Editing a helical minibinder against a Mytilus protein

The surface covered by the binder ran across several helices and loops of the target, mixing nonpolar side chains with polar and positively charged ones. The target was a reverse transcriptase zinc-binding domain-containing protein from Mytilus, possibly a single domain of it. All structures and changes in binding described here came from computation, not experiment.

Target sequence: MSSLKFRNLNFGIAETAHPVLHSVGQNLIEIRKATTKVRMLTGTYMLQADKHKFSQYTIDPICLLCHSEIEDILHVLTRCPVLGNERKEYFTPIKQFVTENSPSGTWKLLFNNKLAVTQLILDCTTYTEQLGFKEDSSLQLETLTRHFCFKLHYHRLSLLKKLDF

Starting binder, 85 residues: NINDIIEKRLKRLFDRLIKVLDKMKKVLKKLDKDGDDDDDDDDDDDDDFIDLIKEFVNLKMEFIQLFTDLFVVFAIMMRFKKKQQ

In silico complex, binder last:
Amino acid sequence: MSSLKFRNLNFGIAETAHPVLHSVGQNLIEIRKATTKVRMLTGTYMLQADKHKFSQYTIDPICLLCHSEIEDILHVLTRCPVLGNERKEYFTPIKQFVTENSPSGTWKLLFNNKLAVTQLILDCTTYTEQLGFKEDSSLQLETLTRHFCFKLHYHRLSLLKKLDF
Amino acid sequence: NINDIIEKRLKRLFDRLIKVLDKMKKVLKKLDKDGDDDDDDDDDDDDDFIDLIKEFVNLKMEFIQLFTDLFVVFAIMMRFKKKQQ
Repeated sequence: MSSLKFRNLNFGIAETAHPVLHSVGQNLIEIRKATTKVRMLTGTYMLQADKHKFSQYTIDPICLLCHSEIEDILHVLTRCPVLGNERKEYFTPIKQFVTENSPSGTWKLLFNNKLAVTQLILDCTTYTEQLGFKEDSSLQLETLTRHFCFKLHYHRLSLLKKLDF
Repeated sequence: NINDIIEKRLKRLFDRLIKVLDKMKKVLKKLDKDGDDDDDDDDDDDDDFIDLIKEFVNLKMEFIQLFTDLFVVFAIMMRFKKKQQ
């Protein structure tokens, strides 16, 4: 069972919108990044674990790329070895930004497991207080995580298309 | 122009939604036919049924994603109008 939770998803009702929609650039690519991120946030991203559940357990939940683990969002964002090179490239800026903009030792304390890393990537507002982030830092981190999620999505999609017989 | 981009995106999403619904209707018809006529104890029918279930689940999830995308594009549009005031 996933223990991931989404907090305060204010898409335009409250005075301060959720970072996933805040600072979206006025161009198609930035709109596509935001839509991809919201799919992942809301659990509407098409993963084998979700297909398994929606099919009343008929569809195999195992990742079609690595064949080793259940494909849930944690697997895609942090564990799938097939996505490893792409993940490393776009995750490094996220870790650097958090480390440079939070108190010394914060990364080691908060993000010592992949569930916490997944939560940070999906919804950075979960950790705003603990990181000491102001609104500008949260928006900058969101920009980096939107890009990360989009690049992983695109790479995963291209690999899945090669498997489609 | 951002308004043109949003309008084209919404039209594309609605067009895709209609296409997905049409495909779902076709799959449901195929599932209905397979259930009515077969007295044979044939394992091949199970494979065809599973493939149709997989196709329908993929279409259903795409439908849900399109609805999510429409909501997000609409929310982004509202944010852009608020910034313009």

The binder's second helix made most of the contacts, with a little help from the first. Each step edited the reference, meaning the best design so far, and was compared with it. Edits always came in pairs, so their individual effects could only be inferred.

Step 1. E62H/Q65N changed two residues of the second helix. E62 only grazed target M46, while Q65 lay against target R39 and M46 and hydrogen-bonded to the backbone of target T44. The pair was predicted to diminish binding. H62 remained peripheral, and N65 kept the packing but lost the hydrogen bond, probably because asparagine is one carbon shorter than glutamine.

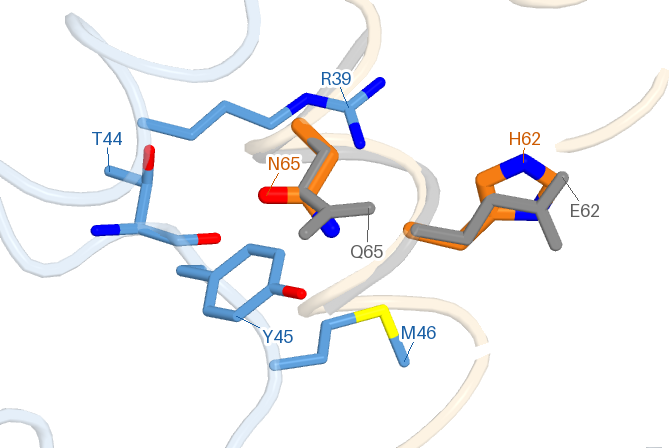
Q65N and E62H near target R39, T44 and M46, with old side chains in gray, new ones in orange and target residues in blue. Only one of the repeated predictions is pictured each time, with dashes for its possible hydrogen bonds; some don't hold up in repeat predictions, and the text doesn't count them.

Step 2. I2L/V73R altered one site in each helix. I2 rested on target Q26, and V73 brushed target I31 and T35. The variant was expected to be a weaker binder. L2 added contact with target L28, while R73 leaned on target I31 and brought its positive charge close to target R32. That repulsion may have outweighed the extra packing.

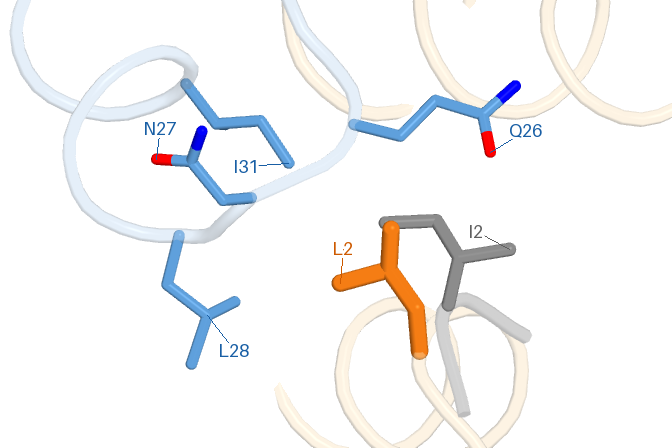
I2L beside target Q26, L28 and I31.

Step 3. K54L/R79F replaced two positive residues on the second helix. Binder K54 had touched target I59, and R79 had hydrogen-bonded to target H22. The change was predicted to be neutral, and the reference stayed as it was. L54 lay against target T58 and I59, and F79 against target A17, so new nonpolar contact may have roughly offset the lost hydrogen bond.

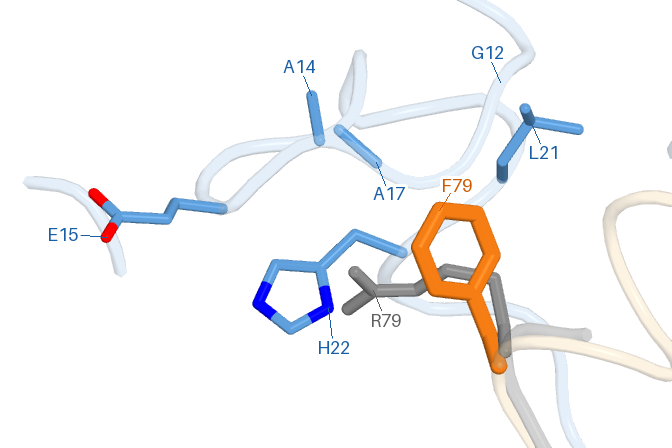
R79F near target A17, L21 and H22.

Step 4. N58D/M61Y edited neighboring turns of the second helix. Binder N58 hydrogen-bonded to target K51, and M61 sat among target M46, D50, K51 and F54. Predicted binding was essentially unchanged, and the edits were not kept. D58 formed a salt bridge with target K51, and Y61 kept the methionine's partners. Both seemed to do much the same job as before; an exposed salt bridge often adds little, since water competes for the charges.

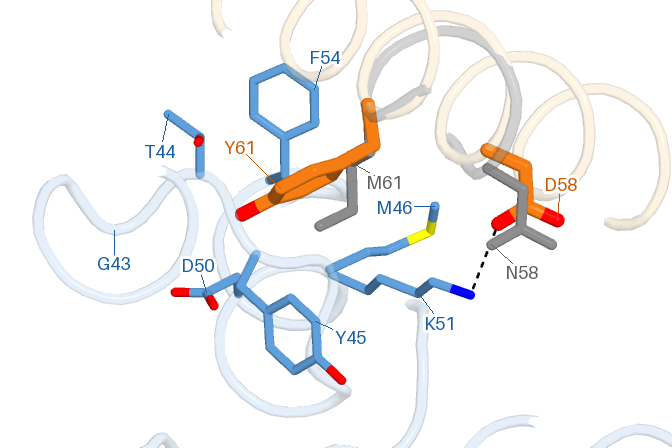
M61Y and N58D with target M46, D50, K51 and F54.

Step 5. D69L/F80T removed the salt bridge between binder D69 and target R39, along with the F80 ring that rested on target Q26. This was predicted to be strongly deleterious, and the binder could no longer be placed reliably. Leucine cannot pair with an arginine's charge, and threonine covers much less surface than phenylalanine, so either loss could have been responsible.

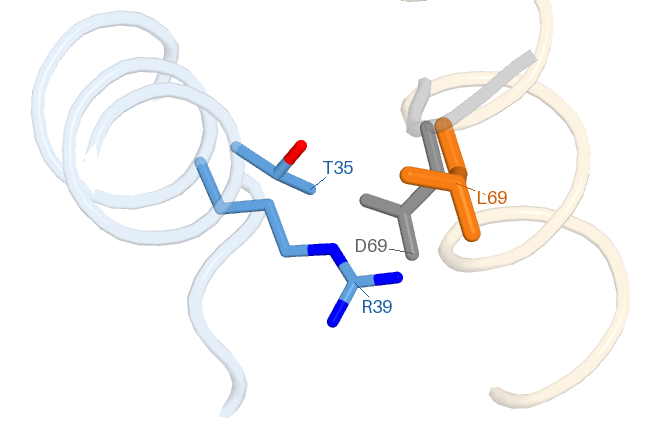
D69L beside target T35 and R39.

Step 6. I50V/A75G trimmed two residues at the margins of the interface. Binder I50 just reached target T58, and A75 skimmed target F11 and L21. The edits were predicted to diminish binding. V50 had no lasting contact with the target, and G75 only brushed target F11. Beyond these small losses, glycine's flexibility may have destabilized the second helix.

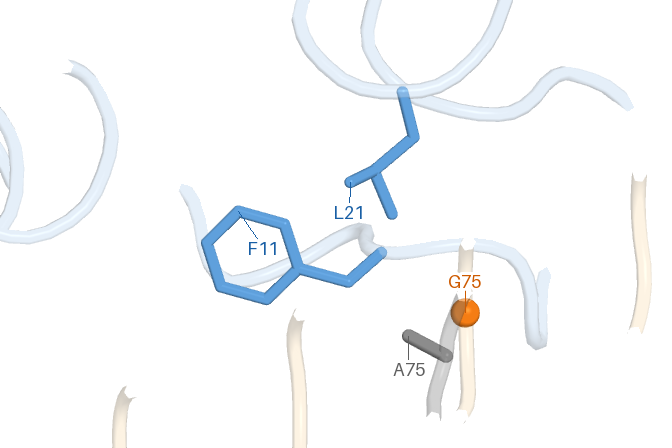
A75G near target F11 and L21.

Step 7. N58H/F71D replaced binder N58, the hydrogen-bond partner of target K51, and F71, which lay against target F11. The result was expected to be a much weaker binder, and no dependable model of the complex emerged. Exchanging an aromatic contact for a charged carboxylate was a plausible cause, although histidine may also have suited the target lysine poorly.

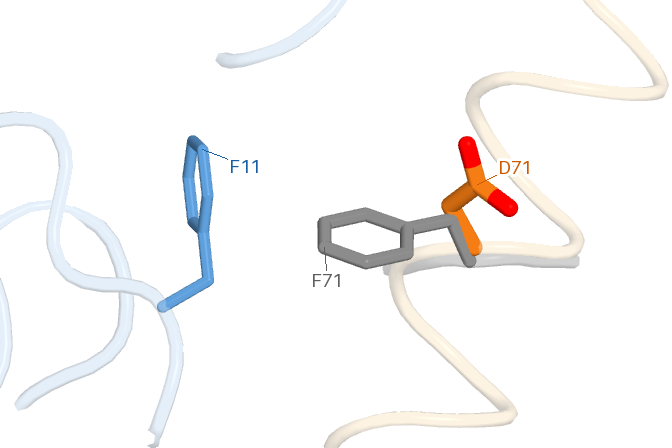
F71D beside target F11, with the variant laid onto the earlier design's pose.

Step 8. V57A/Q65E changed V57, which touched target K51, F54, S55 and I59, and Q65, which lay on target R39 and M46 and bonded to the backbone of target T44. The pair was predicted to boost binding and became the reference. E65 kept the packing, formed a salt bridge with target R39 and hydrogen-bonded to the backbone of target M46. Unlike the asparagine of step 1, glutamate preserved glutamine's reach and added a complementary charge. A57 touched only target F54 and S55, but binder I50 and I53 now settled against target T58 and S55, respectively, so the smaller side chain may have contributed too.

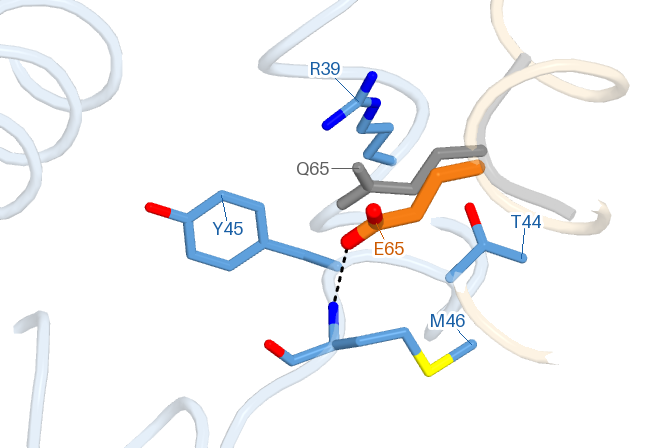
Q65E with target R39, T44 and M46.

Step 9. I2R/I53W enlarged two isoleucines: I2, which in the new reference touched target Q26 and N27, and I53, which touched target S55. The combination was predicted to be deleterious. R2 hydrogen-bonded to target Q26, while W53 bonded to the backbone of target S55 and lay on target Q56. However, binder I5, I6 and I50 lost their packing, suggesting that the larger side chains disturbed their neighbors' fit.

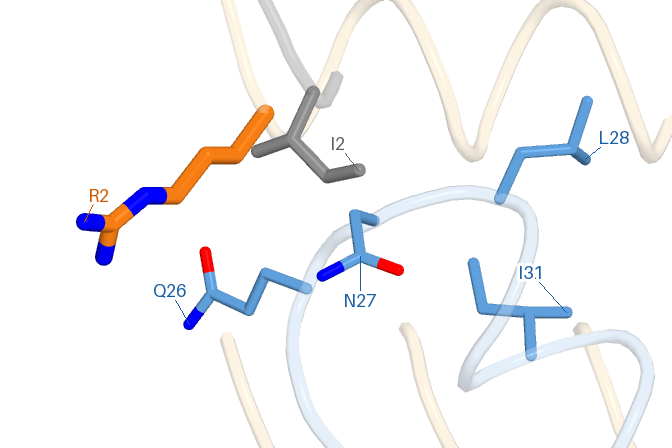
I2R near target Q26, N27 and L28.

Step 10. D69Q/I76Y neutralized D69, which was paired with target R39, and enlarged I76, which sat against target L21, V24 and I31. Binding was predicted to diminish sharply, and the binder's position became too uncertain to assign contacts. Tyrosine may have been too bulky for that aliphatic patch. As in step 5, the aspartate's charge was also gone, but neither step tested that loss alone.

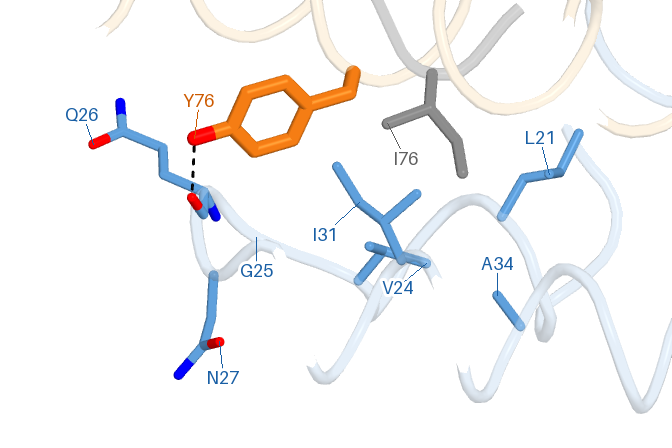
I76Y among target L21, V24 and I31.

Step 11. I76K/F80L edited adjacent turns of the second helix, where I76 covered target L21, V24 and I31, and F80 covered target V24, G25, Q26 and I31. The variant was expected to be a far weaker binder and had no convincing placement on the target. Burying a lysine's charge among nonpolar groups is costly, and leucine may have been a poor substitute for the broad phenylalanine ring.

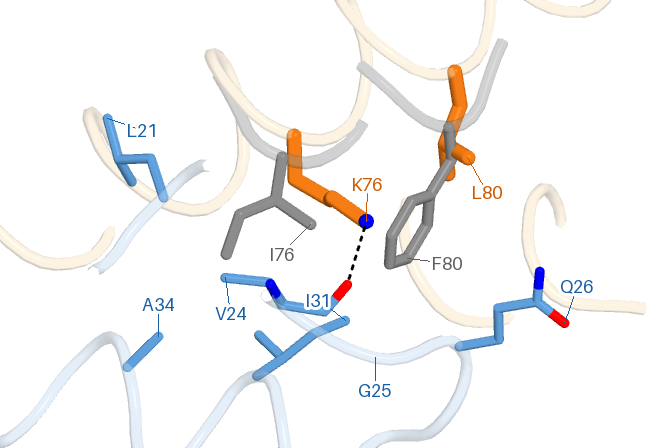
I76K and F80L with target L21, V24, Q26 and I31.

Step 12. I76L/R79V changed I76, on target L21, V24 and I31, and R79, which touched target L21 and hydrogen-bonded to target H22. This pair was predicted to boost binding greatly and was carried forward as the reference. L76 kept the same partners, while V79 only skimmed target A17, L21 and H22. Nearby, binder D69 gained contact with target T35, V72 reached target A34, and K83 hydrogen-bonded to the backbone of target H22. Leucine's different branching, the removal of the long arginine, or both may have let the helix seat more closely.

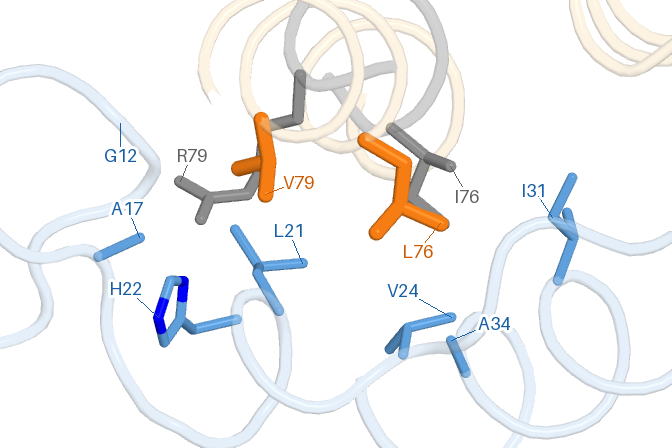
I76L and R79V with target A17, L21, H22, V24 and I31.

Step 13. I2F/M61W put aromatic rings in place of I2, on target Q26, and M61, on target M46, K51 and F54. The edits were predicted to be deleterious. F2 spread onto target N27 and I31, and W61 gained target T44 and D50 but left K51. Meanwhile binder I64 lost target M46, F80 lost target I31, and Q84 lost a hydrogen bond to target Q26. The rings apparently made their contacts at their neighbors' expense.

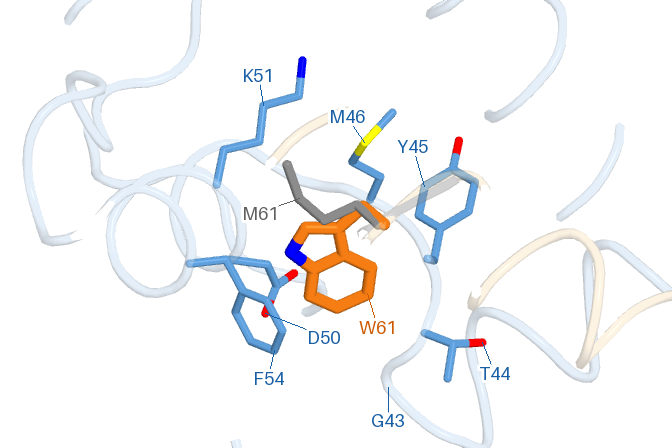
M61W among target T44, M46, D50, K51 and F54.

Step 14. V72T/L76K altered V72, which lay on target A34, T35 and V38, and L76, which lay on target L21, V24 and I31. The design was expected to be a much weaker binder, and its bound arrangement could not be modelled with confidence. Both edits put polar groups against a largely nonpolar surface. Together with step 11, this cast suspicion on lysine at binder position 76, though threonine's hydroxyl could have added to the cost.

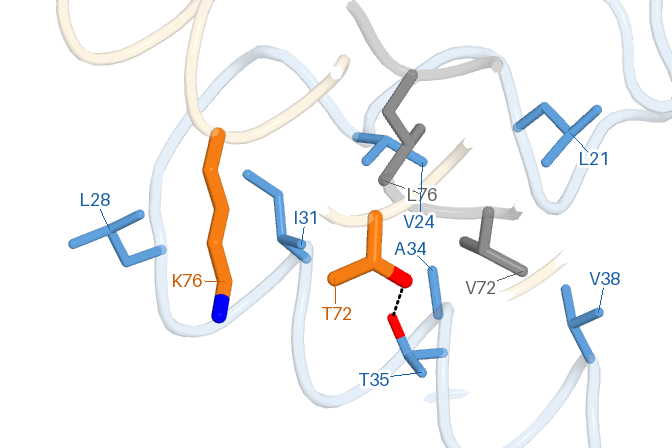
V72T and L76K with target L21, V24, I31, A34, T35 and V38.

Step 15. F80R/Q84A changed the end of the second helix, where F80 covered target V24, G25, Q26 and I31, and Q84 hydrogen-bonded to target Q26. The pair was predicted to diminish binding substantially. R80 packed and bonded with target Q26 alone, A84 made no stable contact, and binder K83 lost its bond to the backbone of target H22. A new hydrogen bond probably could not repay these losses.

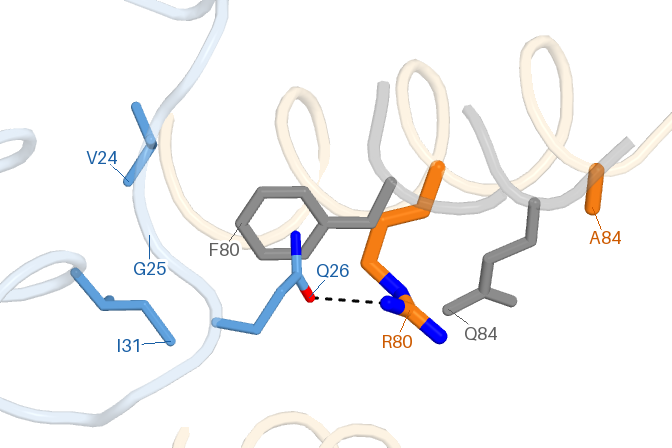
F80R and Q84A near target V24, G25, Q26 and I31.

Step 16. I5R/L76M replaced I5, which rested on target L28 from the first helix, and L76, on target L21, V24 and I31. The change was predicted to be highly deleterious. Both new residues kept the old partners, so their own contacts did not explain the result. Farther away, binder E65 lost its salt bridge with target R39, and F71 moved from target F11 to I13, hinting at a shift of the whole helix.

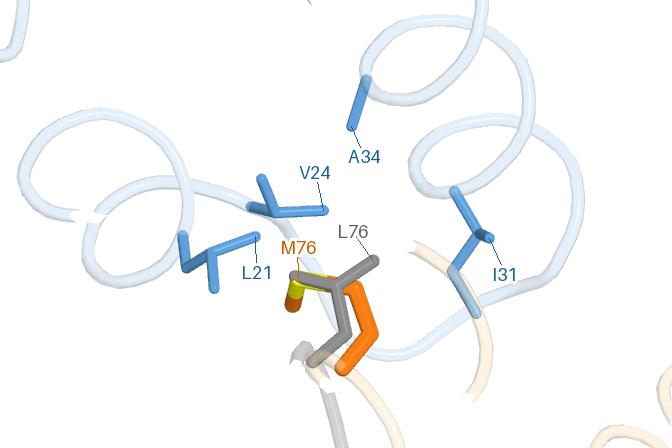
L76M with target L21, V24, I31 and A34.

Step 17. M61L/V72I made two conservative swaps, at M61, on target M46, K51 and F54, and V72, on target A34, T35 and V38. The variant was expected to be a weaker binder. L61 kept the same partners, but I72 lost target A34. Binder K60, T68 and D69 also lost packing on target F54, R39 and T35, respectively. Isoleucine's extra carbon or leucine's branching may have held the helix slightly away.

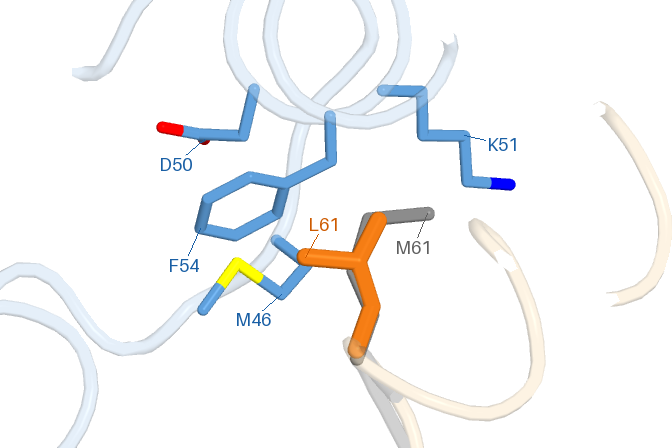
M61L with target M46, D50, K51 and F54.

The best design overall came from step 12 and carried V57A/Q65E/I76L/R79V. It was expected to be a far stronger binder than the start, and its interface was modelled with confidence.

Final binder: NINDIIEKRLKRLFDRLIKVLDKMKKVLKKLDKDGDDDDDDDDDDDDDFIDLIKEFANLKMEFIELFTDLFVVFALMMVFKKKQQ

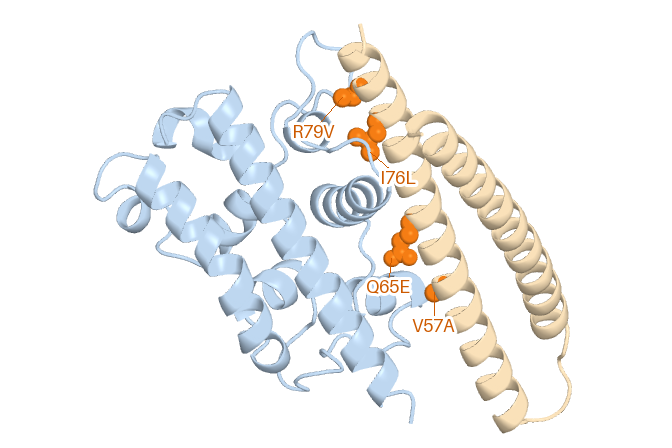
The final complex, with the target in pale blue, the binder in pale orange and side chains that differ from the start as orange spheres.

For this target, the predictions favored a helix with closely fitted nonpolar side chains and acidic partners for target R39. At one end, that meant leucine at binder position 76 against target L21, V24 and I31, phenylalanine at 80 across target V24 to Q26, valine at 72 on target A34, T35 and V38, and phenylalanine at 71 on target F11. In the middle, binder E65 and D69 both paired with target R39. Beyond them, binder M61 and I64 covered target M46 and F54, with tyrosine apparently tolerated at 61. Small residues suited binder positions 57 and 79, while K83 and Q84 supplied hydrogen bonds at the edge.

With the caveat that no edit was tested alone, the predictions argued against charged or polar groups at binder positions 71, 72, 76 and 80, losing the acid at 69, shortening 65, and placing glycine at 75. They also disfavored positive charge near target R32 and bulky replacements that gained contacts of their own while costing their neighbors theirs.